# Reading a minibinder interface on a 2OG-Fe(II) oxygenase

The starting design was a 70-residue minibinder that laid its first strand alongside a strand of its target, a 2OG-Fe(II) oxygenase from a Vulcanimicrobiota bacterium.

Target: MLSPSACARIVDAVCRSTRWRDAPLYAAPGAEAVVNPAVRNASLLHERDLPDEAARACTVIRDRAAAHGDARARSLAAGEIQLVRYVPGGFFYTHVDAIDAPSEWRKRSFVLYLNDDFDGGETTFTTAGVTVAPRTGYALSFPPFVPHRAEPVKEGEKYVFTFWLGPRAEAASH

Starting binder: MLSEEFEKYLKELEKKLNINYKDYIIIFLIGEKDNKTTYHIYLSKDGKVYRLTPIVDENTGEFTSKLEEI

In silico complex, binder last:
Amino acid sequence: MLSPSACARIVDAVCRSTRWRDAPLYAAPGAEAVVNPAVRNASLLHERDLPDEAARACTVIRDRAAAHGDARARSLAAGEIQLVRYVPGGFFYTHVDAIDAPSEWRKRSFVLYLNDDFDGGETTFTTAGVTVAPRTGYALSFPPFVPHRAEPVKEGEKYVFTFWLGPRAEAASH
Amino acid sequence: MLSEEFEKYLKELEKKLNINYKDYIIIFLIGEKDNKTTYHIYLSKDGKVYRLTPIVDENTGEFTSKLEEI
């Protein structure tokens, strides 16, 4: 999805940002997002806070994700792309990104690995019984209602882009 | 890779493997090697997990794959 050299430049551009905030849990529309490190222990950069190198990559990722998602992905577009960092002890407990409901705008989940020079930090799909090791520049694509977790990082720092595809008319508001 | 080519690939796999992809949880790991798109496909149903590693003939565009239970 991205070249290893592009990924390394993005990590170098963001790793010392002053804009990192604690990543919240996913909240229902209109509800306040809650930070709870016992459930999710990660830091997040919003797309609007990304430096130019990372912001340019978001444009490329949107186009490539729409082309590669699933057979129906050409009618879908990406919402906001988030950059997430896990330091040692960072994790995200088992969750779904969305419920499987017609009103849910998120139709496909994406996780793009920006590096793999850390220990731990695998992505486990608990119900599906799949564990995926991070691979720099590779993207996971999966249904948002499939339960998964980010395994704890043991050493180093894990960087990923996360985003969702939904109906084009709705993606711009997310 | 175009969505139409990817859909054609999945339909060919359904025929060759005698499966219906609607019955499976499907997880893609999408990358690039040697300027070519690489797919690793995980299929899960009823506690069984399979990995598909598609091989594309760049001259003909024909898809082959190996289905491995993991």

Binder F28 and I30 made backbone hydrogen bonds with target S141 and A139. Binder I25, I27, L29 and Y42 covered a hydrophobic face that included target F125, A128, V130, V132 and L140, while the binder's first helix lay near target H68 through A71. All structures and outcomes here were predicted, and none was checked by experiment.

## The paired strand and neighboring helix

F6H+I26F made the modelled interaction far weaker. Binder F6 had grazed target G69, and I26 had made a backbone hydrogen bond with target R108. The mutant could not be placed reliably, leaving the responsible substitution unclear.

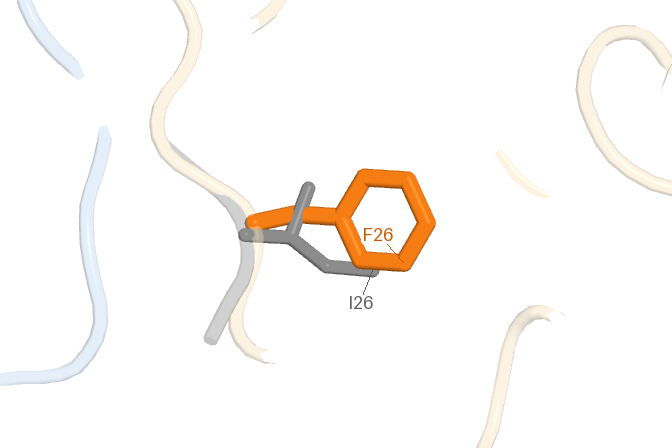
I26F, with no target residue near enough to draw; close-ups show old side chains in gray, new ones in orange and target residues in blue. In every panel, a dashed line is a polar contact in that particular model; the text counts only contacts that most of the models share.

With M1W+I26A+F28Q, predicted affinity was much lower, and no dependable pose emerged. Binder M1 had hardly touched the target, whereas F28 had rested against target R108 and S141. Stripping hydrophobic bulk from positions 26 and 28 may have unsettled the pairing strand.

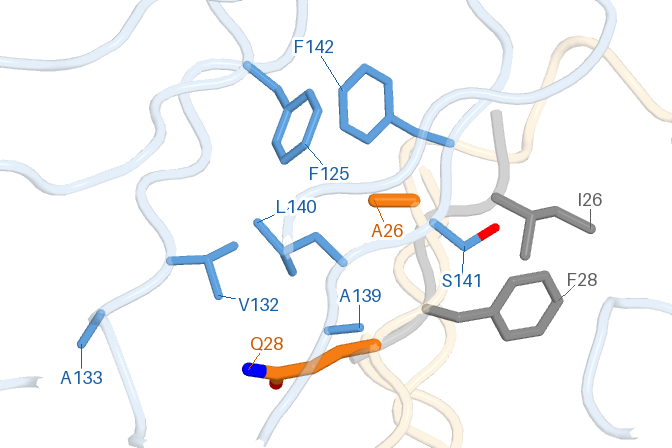
F28Q and I26A, with target A139, L140, S141 and F142.

E5R+F6E was computed to be favorable and became the parent sequence. Position 5 made no lasting contact either way, and position 6 merely went from brushing target G69 to brushing H68. Binder S3 gained packing against target H68, but F28 and V49 each lost some, so the contacts offered no clear explanation.

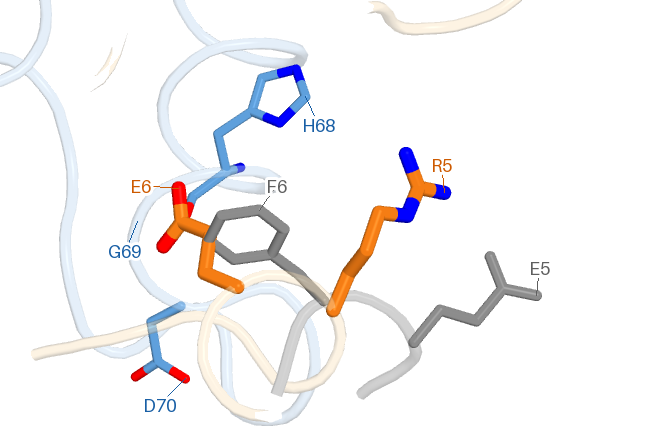
F6E and E5R beside target H68, G69 and D70.

## The hydrophobic face around target V130

S3H+Y42I lowered predicted affinity sharply. Histidine stayed against target H68 and added a backbone hydrogen bond with G69. However, isoleucine lost tyrosine's contact with target V132, and binder I27 lost target V130. Poorer coverage of this face may have outweighed the new bond.

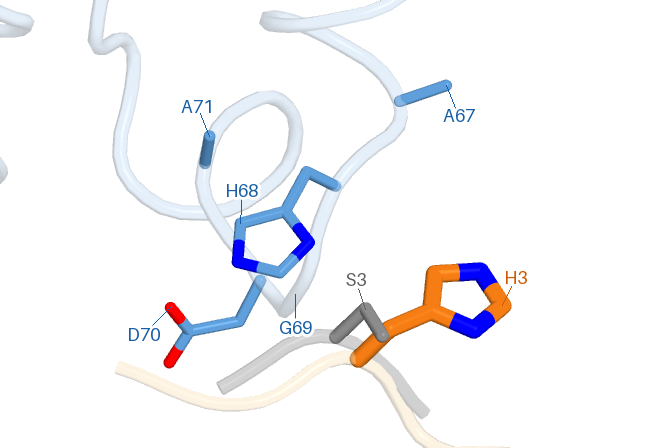
S3H with target A67 through A71.

For E6T+Y42F, the modelled interaction got weaker. Threonine skimmed target H68 as glutamate had, and phenylalanine kept tyrosine's packing against target V130 and V132. A charge and a ring hydroxyl were gone, but the unchanged contacts did not explain the decline.

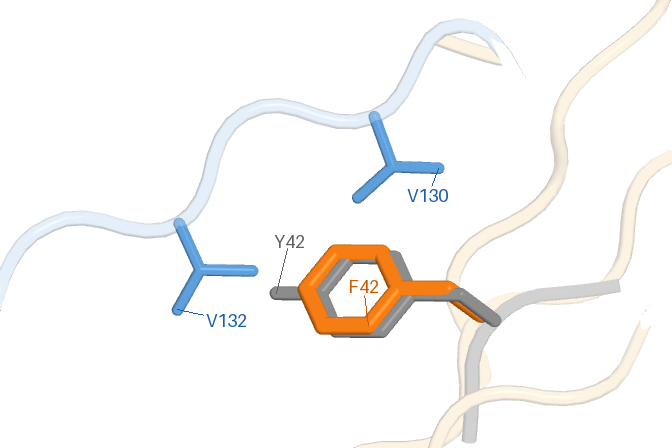
Y42F with target V130 and V132.

E32Y+Y42F+S65T left predicted affinity about the same, and the parent sequence was retained. Position 32 exchanged a salt bridge with target R64 for packing against target M1 and R64. Binder F42 reached only target V130, F28 regained packing against target S141, and position 65 remained unengaged. Gains and losses may have cancelled.

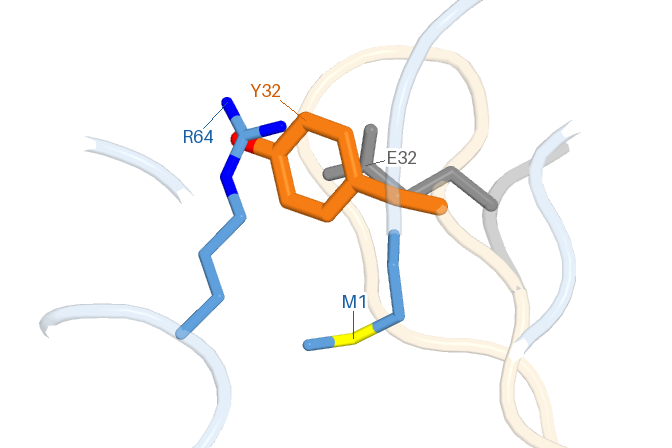
E32Y with target M1 and R64.

E4R+I27V+L29K was computed to be highly unfavorable, with no trustworthy placement. Binder E4 had lacked a steady partner, but I27 had covered target F125, V130 and F142, and L29 target V132, Y138 and L140. Burying a charge is costly, making lysine a likely culprit, though the shorter valine could have contributed.

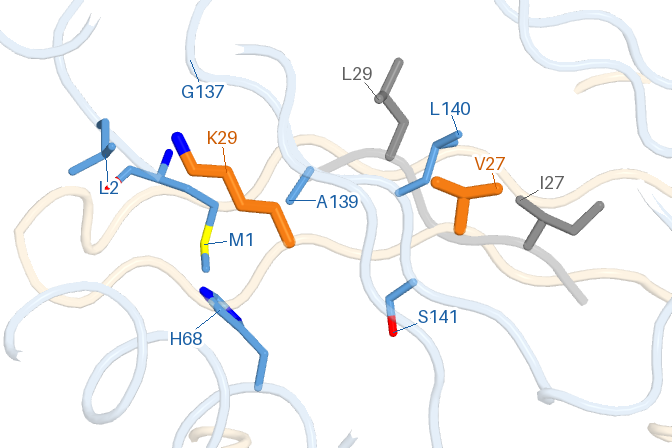
I27V and L29K laid onto the parent's pose, with target A139, L140 and S141.

After E4F+I27F+L29F, predicted affinity was lower. Both strand positions kept their partners, with binder F27 adding target A128 and V146, and F29 adding target Y113, R135 and A139. Position 4 stayed uninvolved, while binder I25 lost target A128. The rings touched more of the target but perhaps crowded a surface better fitted by aliphatic side chains.

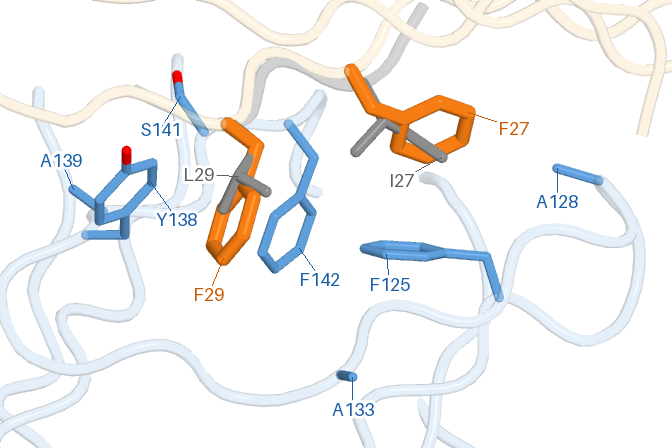
I27F and L29F among target F125, A128, Y138 and F142.

Y39K+Y42R greatly weakened the modelled interaction. Lysine preserved the hydrogen bond to target H68 and also packed against it, whereas arginine gave up target V130 and V132 without finding another partner. The likelier cause was thus position 42, where a charged group replaced a ring covering nonpolar valines.

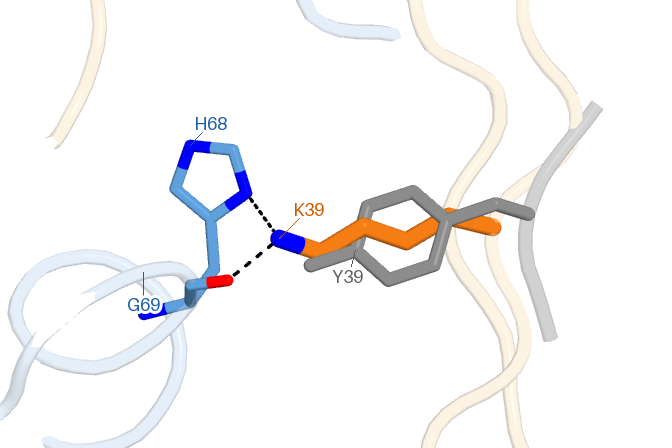
Y39K beside target H68 and G69.

## The flanks at target H68 and A128

M1Y+I25S was computed to be roughly neutral and was not kept. Tyrosine retained methionine's contact with target L76, adding K107 and a backbone hydrogen bond with R108, and binder E7 formed a salt bridge with target R72. Serine surrendered isoleucine's packing against target A128 and V146, possibly offsetting those gains.

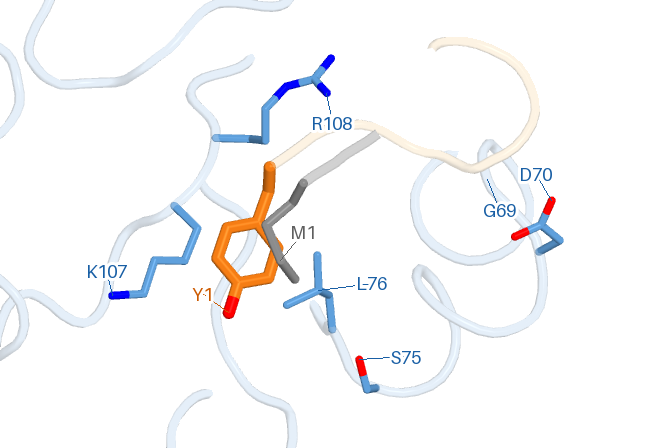
Binder M1Y with target L76, K107 and R108.

With S3Y+E4D+I27K, predicted affinity fell steeply, and the binder's position became uncertain. Binder S3 had leaned on target H68, while E4 had no regular partner. Lysine at 27 would have faced target F125, V130 and F142, a plausible mismatch, although its effect was not isolated.

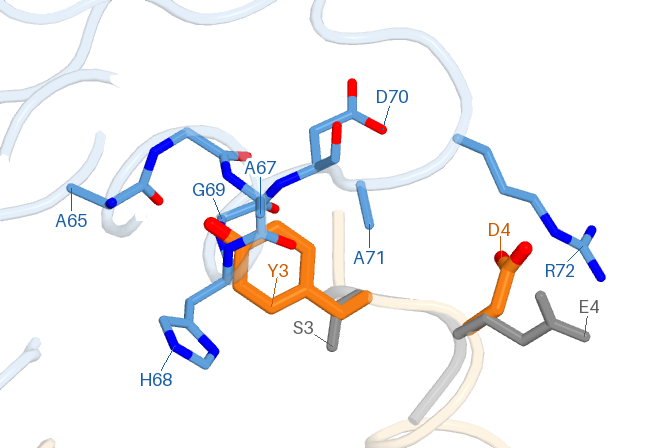
S3Y and E4D laid onto the parent's pose, with target A65 through R72.

I30A+E32M+V49E gave a weaker modelled interaction. Alanine kept the backbone bond to target A139 but traded target H68 for target M1. Methionine lost the salt bridge to target R64, and position 49 shifted from target V130 to G129. Binder Y39 also lost its hydrogen bond to target H68. Thinner coverage of both H68 and V130 may have mattered.

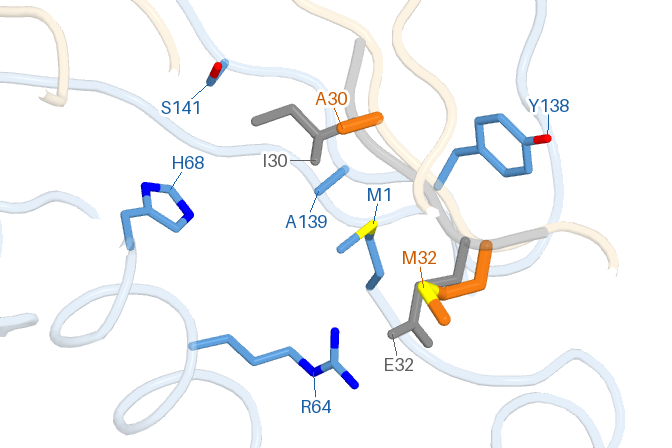
I30A and E32M with target M1, R64, H68 and A139.

Y9F+S44A+I70V raised predicted affinity and was carried forward as the parent sequence. Only position 44 steadily touched the target, where alanine kept the packing against A128 but lost serine's hydrogen bond to its backbone. A methyl group may suit that nonpolar edge, though positions 9 and 70 could have acted through the binder's fold.

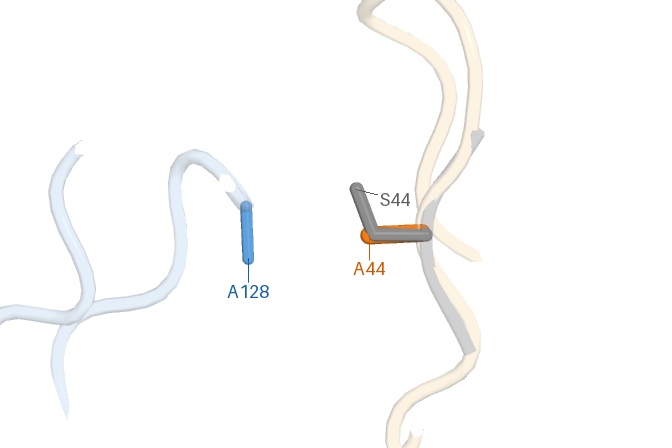
S44A beside target A128.

E6D+Y39Q was computed to be strongly unfavorable. In the new parent sequence, binder E6 had formed a salt bridge with target R108, and Y39 had packed against and hydrogen-bonded to target H68. Both replacements only grazed H68, and binder S3 lost it too. The shorter side chains probably lacked the reach, even though aspartate preserved the charge.

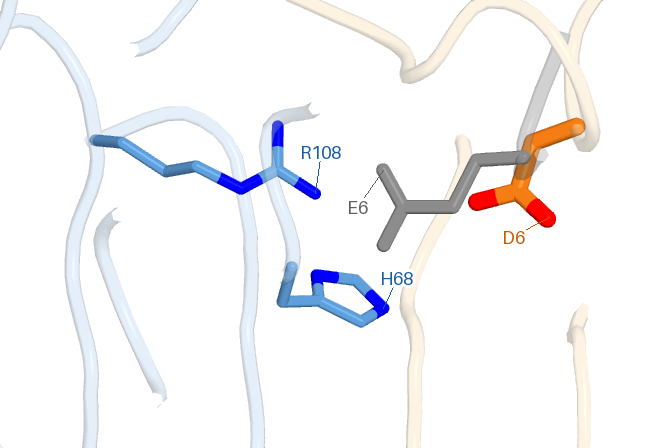
E6D with target H68 and R108.

## The strand edge at target S141

For F28V+E32Y+Y42F, the modelled interaction got stronger, and this mutant became the parent sequence. Valine kept the backbone bond with target S141 but shed the ring's packing against R108 and S141. Binder Y32 exchanged target R64 for target M1, and F42 stayed on target V130. Valine's preference for strands might have helped, but the contacts singled out no cause.

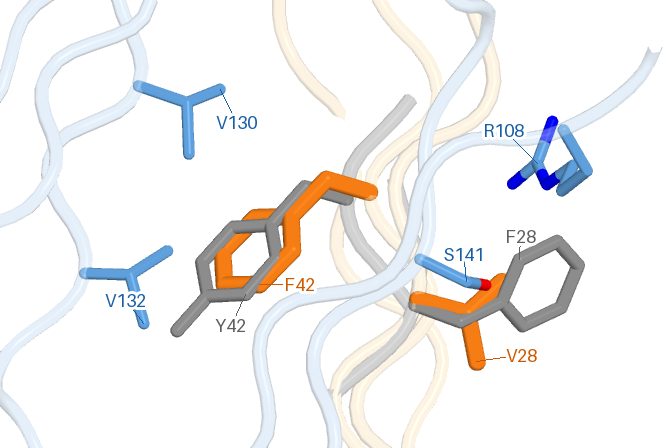
F28V and Y42F with target R108, V130, V132 and S141.

V28F+P54V+S65T produced little change in predicted affinity, so the parent sequence stood. The restored ring again met target R108, the backbone bond to S141 persisted, and positions 54 and 65 had no stable target contact. This argued against crediting valine alone for the preceding gain.

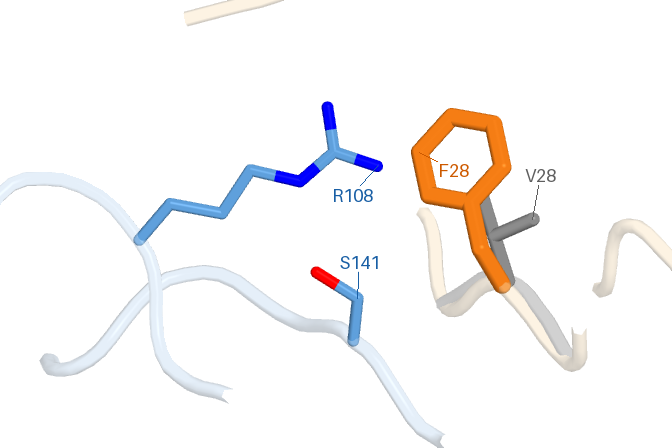
V28F with target R108 and S141.

## What the predictions favored

The best design combined E5R+F6E, Y9F+S44A+I70V and F28V+E32Y+Y42F, and its predicted affinity was far higher than the starting design's.

Final binder: MLSEREEKFLKELEKKLNINYKDYIIIVLIGYKDNKTTYHIFLAKDGKVYRLTPIVDENTGEFTSKLEEV

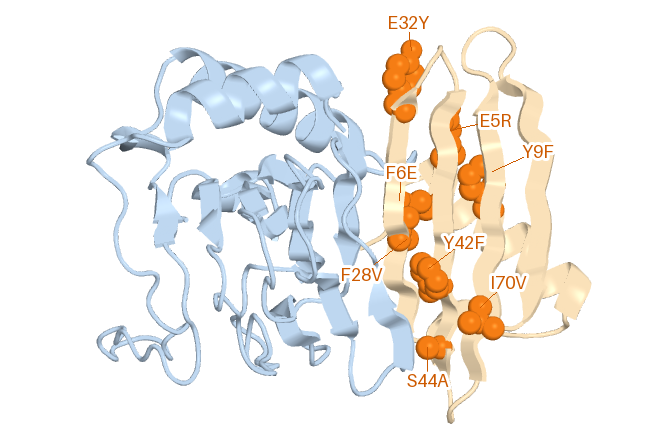
The final complex, with the target in pale blue, the binder in pale orange and side chains that differ from the start as orange spheres.

The predictions favored a binder strand whose backbone paired at positions 28 and 30 with target S141 and A139, with either valine or phenylalanine at 28. Across the target's hydrophobic face, they preferred medium aliphatic side chains at 27 and 29 and an aromatic ring at 42, supported by binder I25, A44 and V49. Near target H68 and R108, the better designs held glutamate at 6, isoleucine at 30 and tyrosine at 39.

Mutants scored as unfavorable in the modelling included those with charges at 27, 29, 42 or 49, rings at both 27 and 29, or shorter side chains replacing E6, I26, I30 or Y39. Because substitutions came in groups, these were inferred patterns to avoid, with charge on the hydrophobic face the most consistent warning.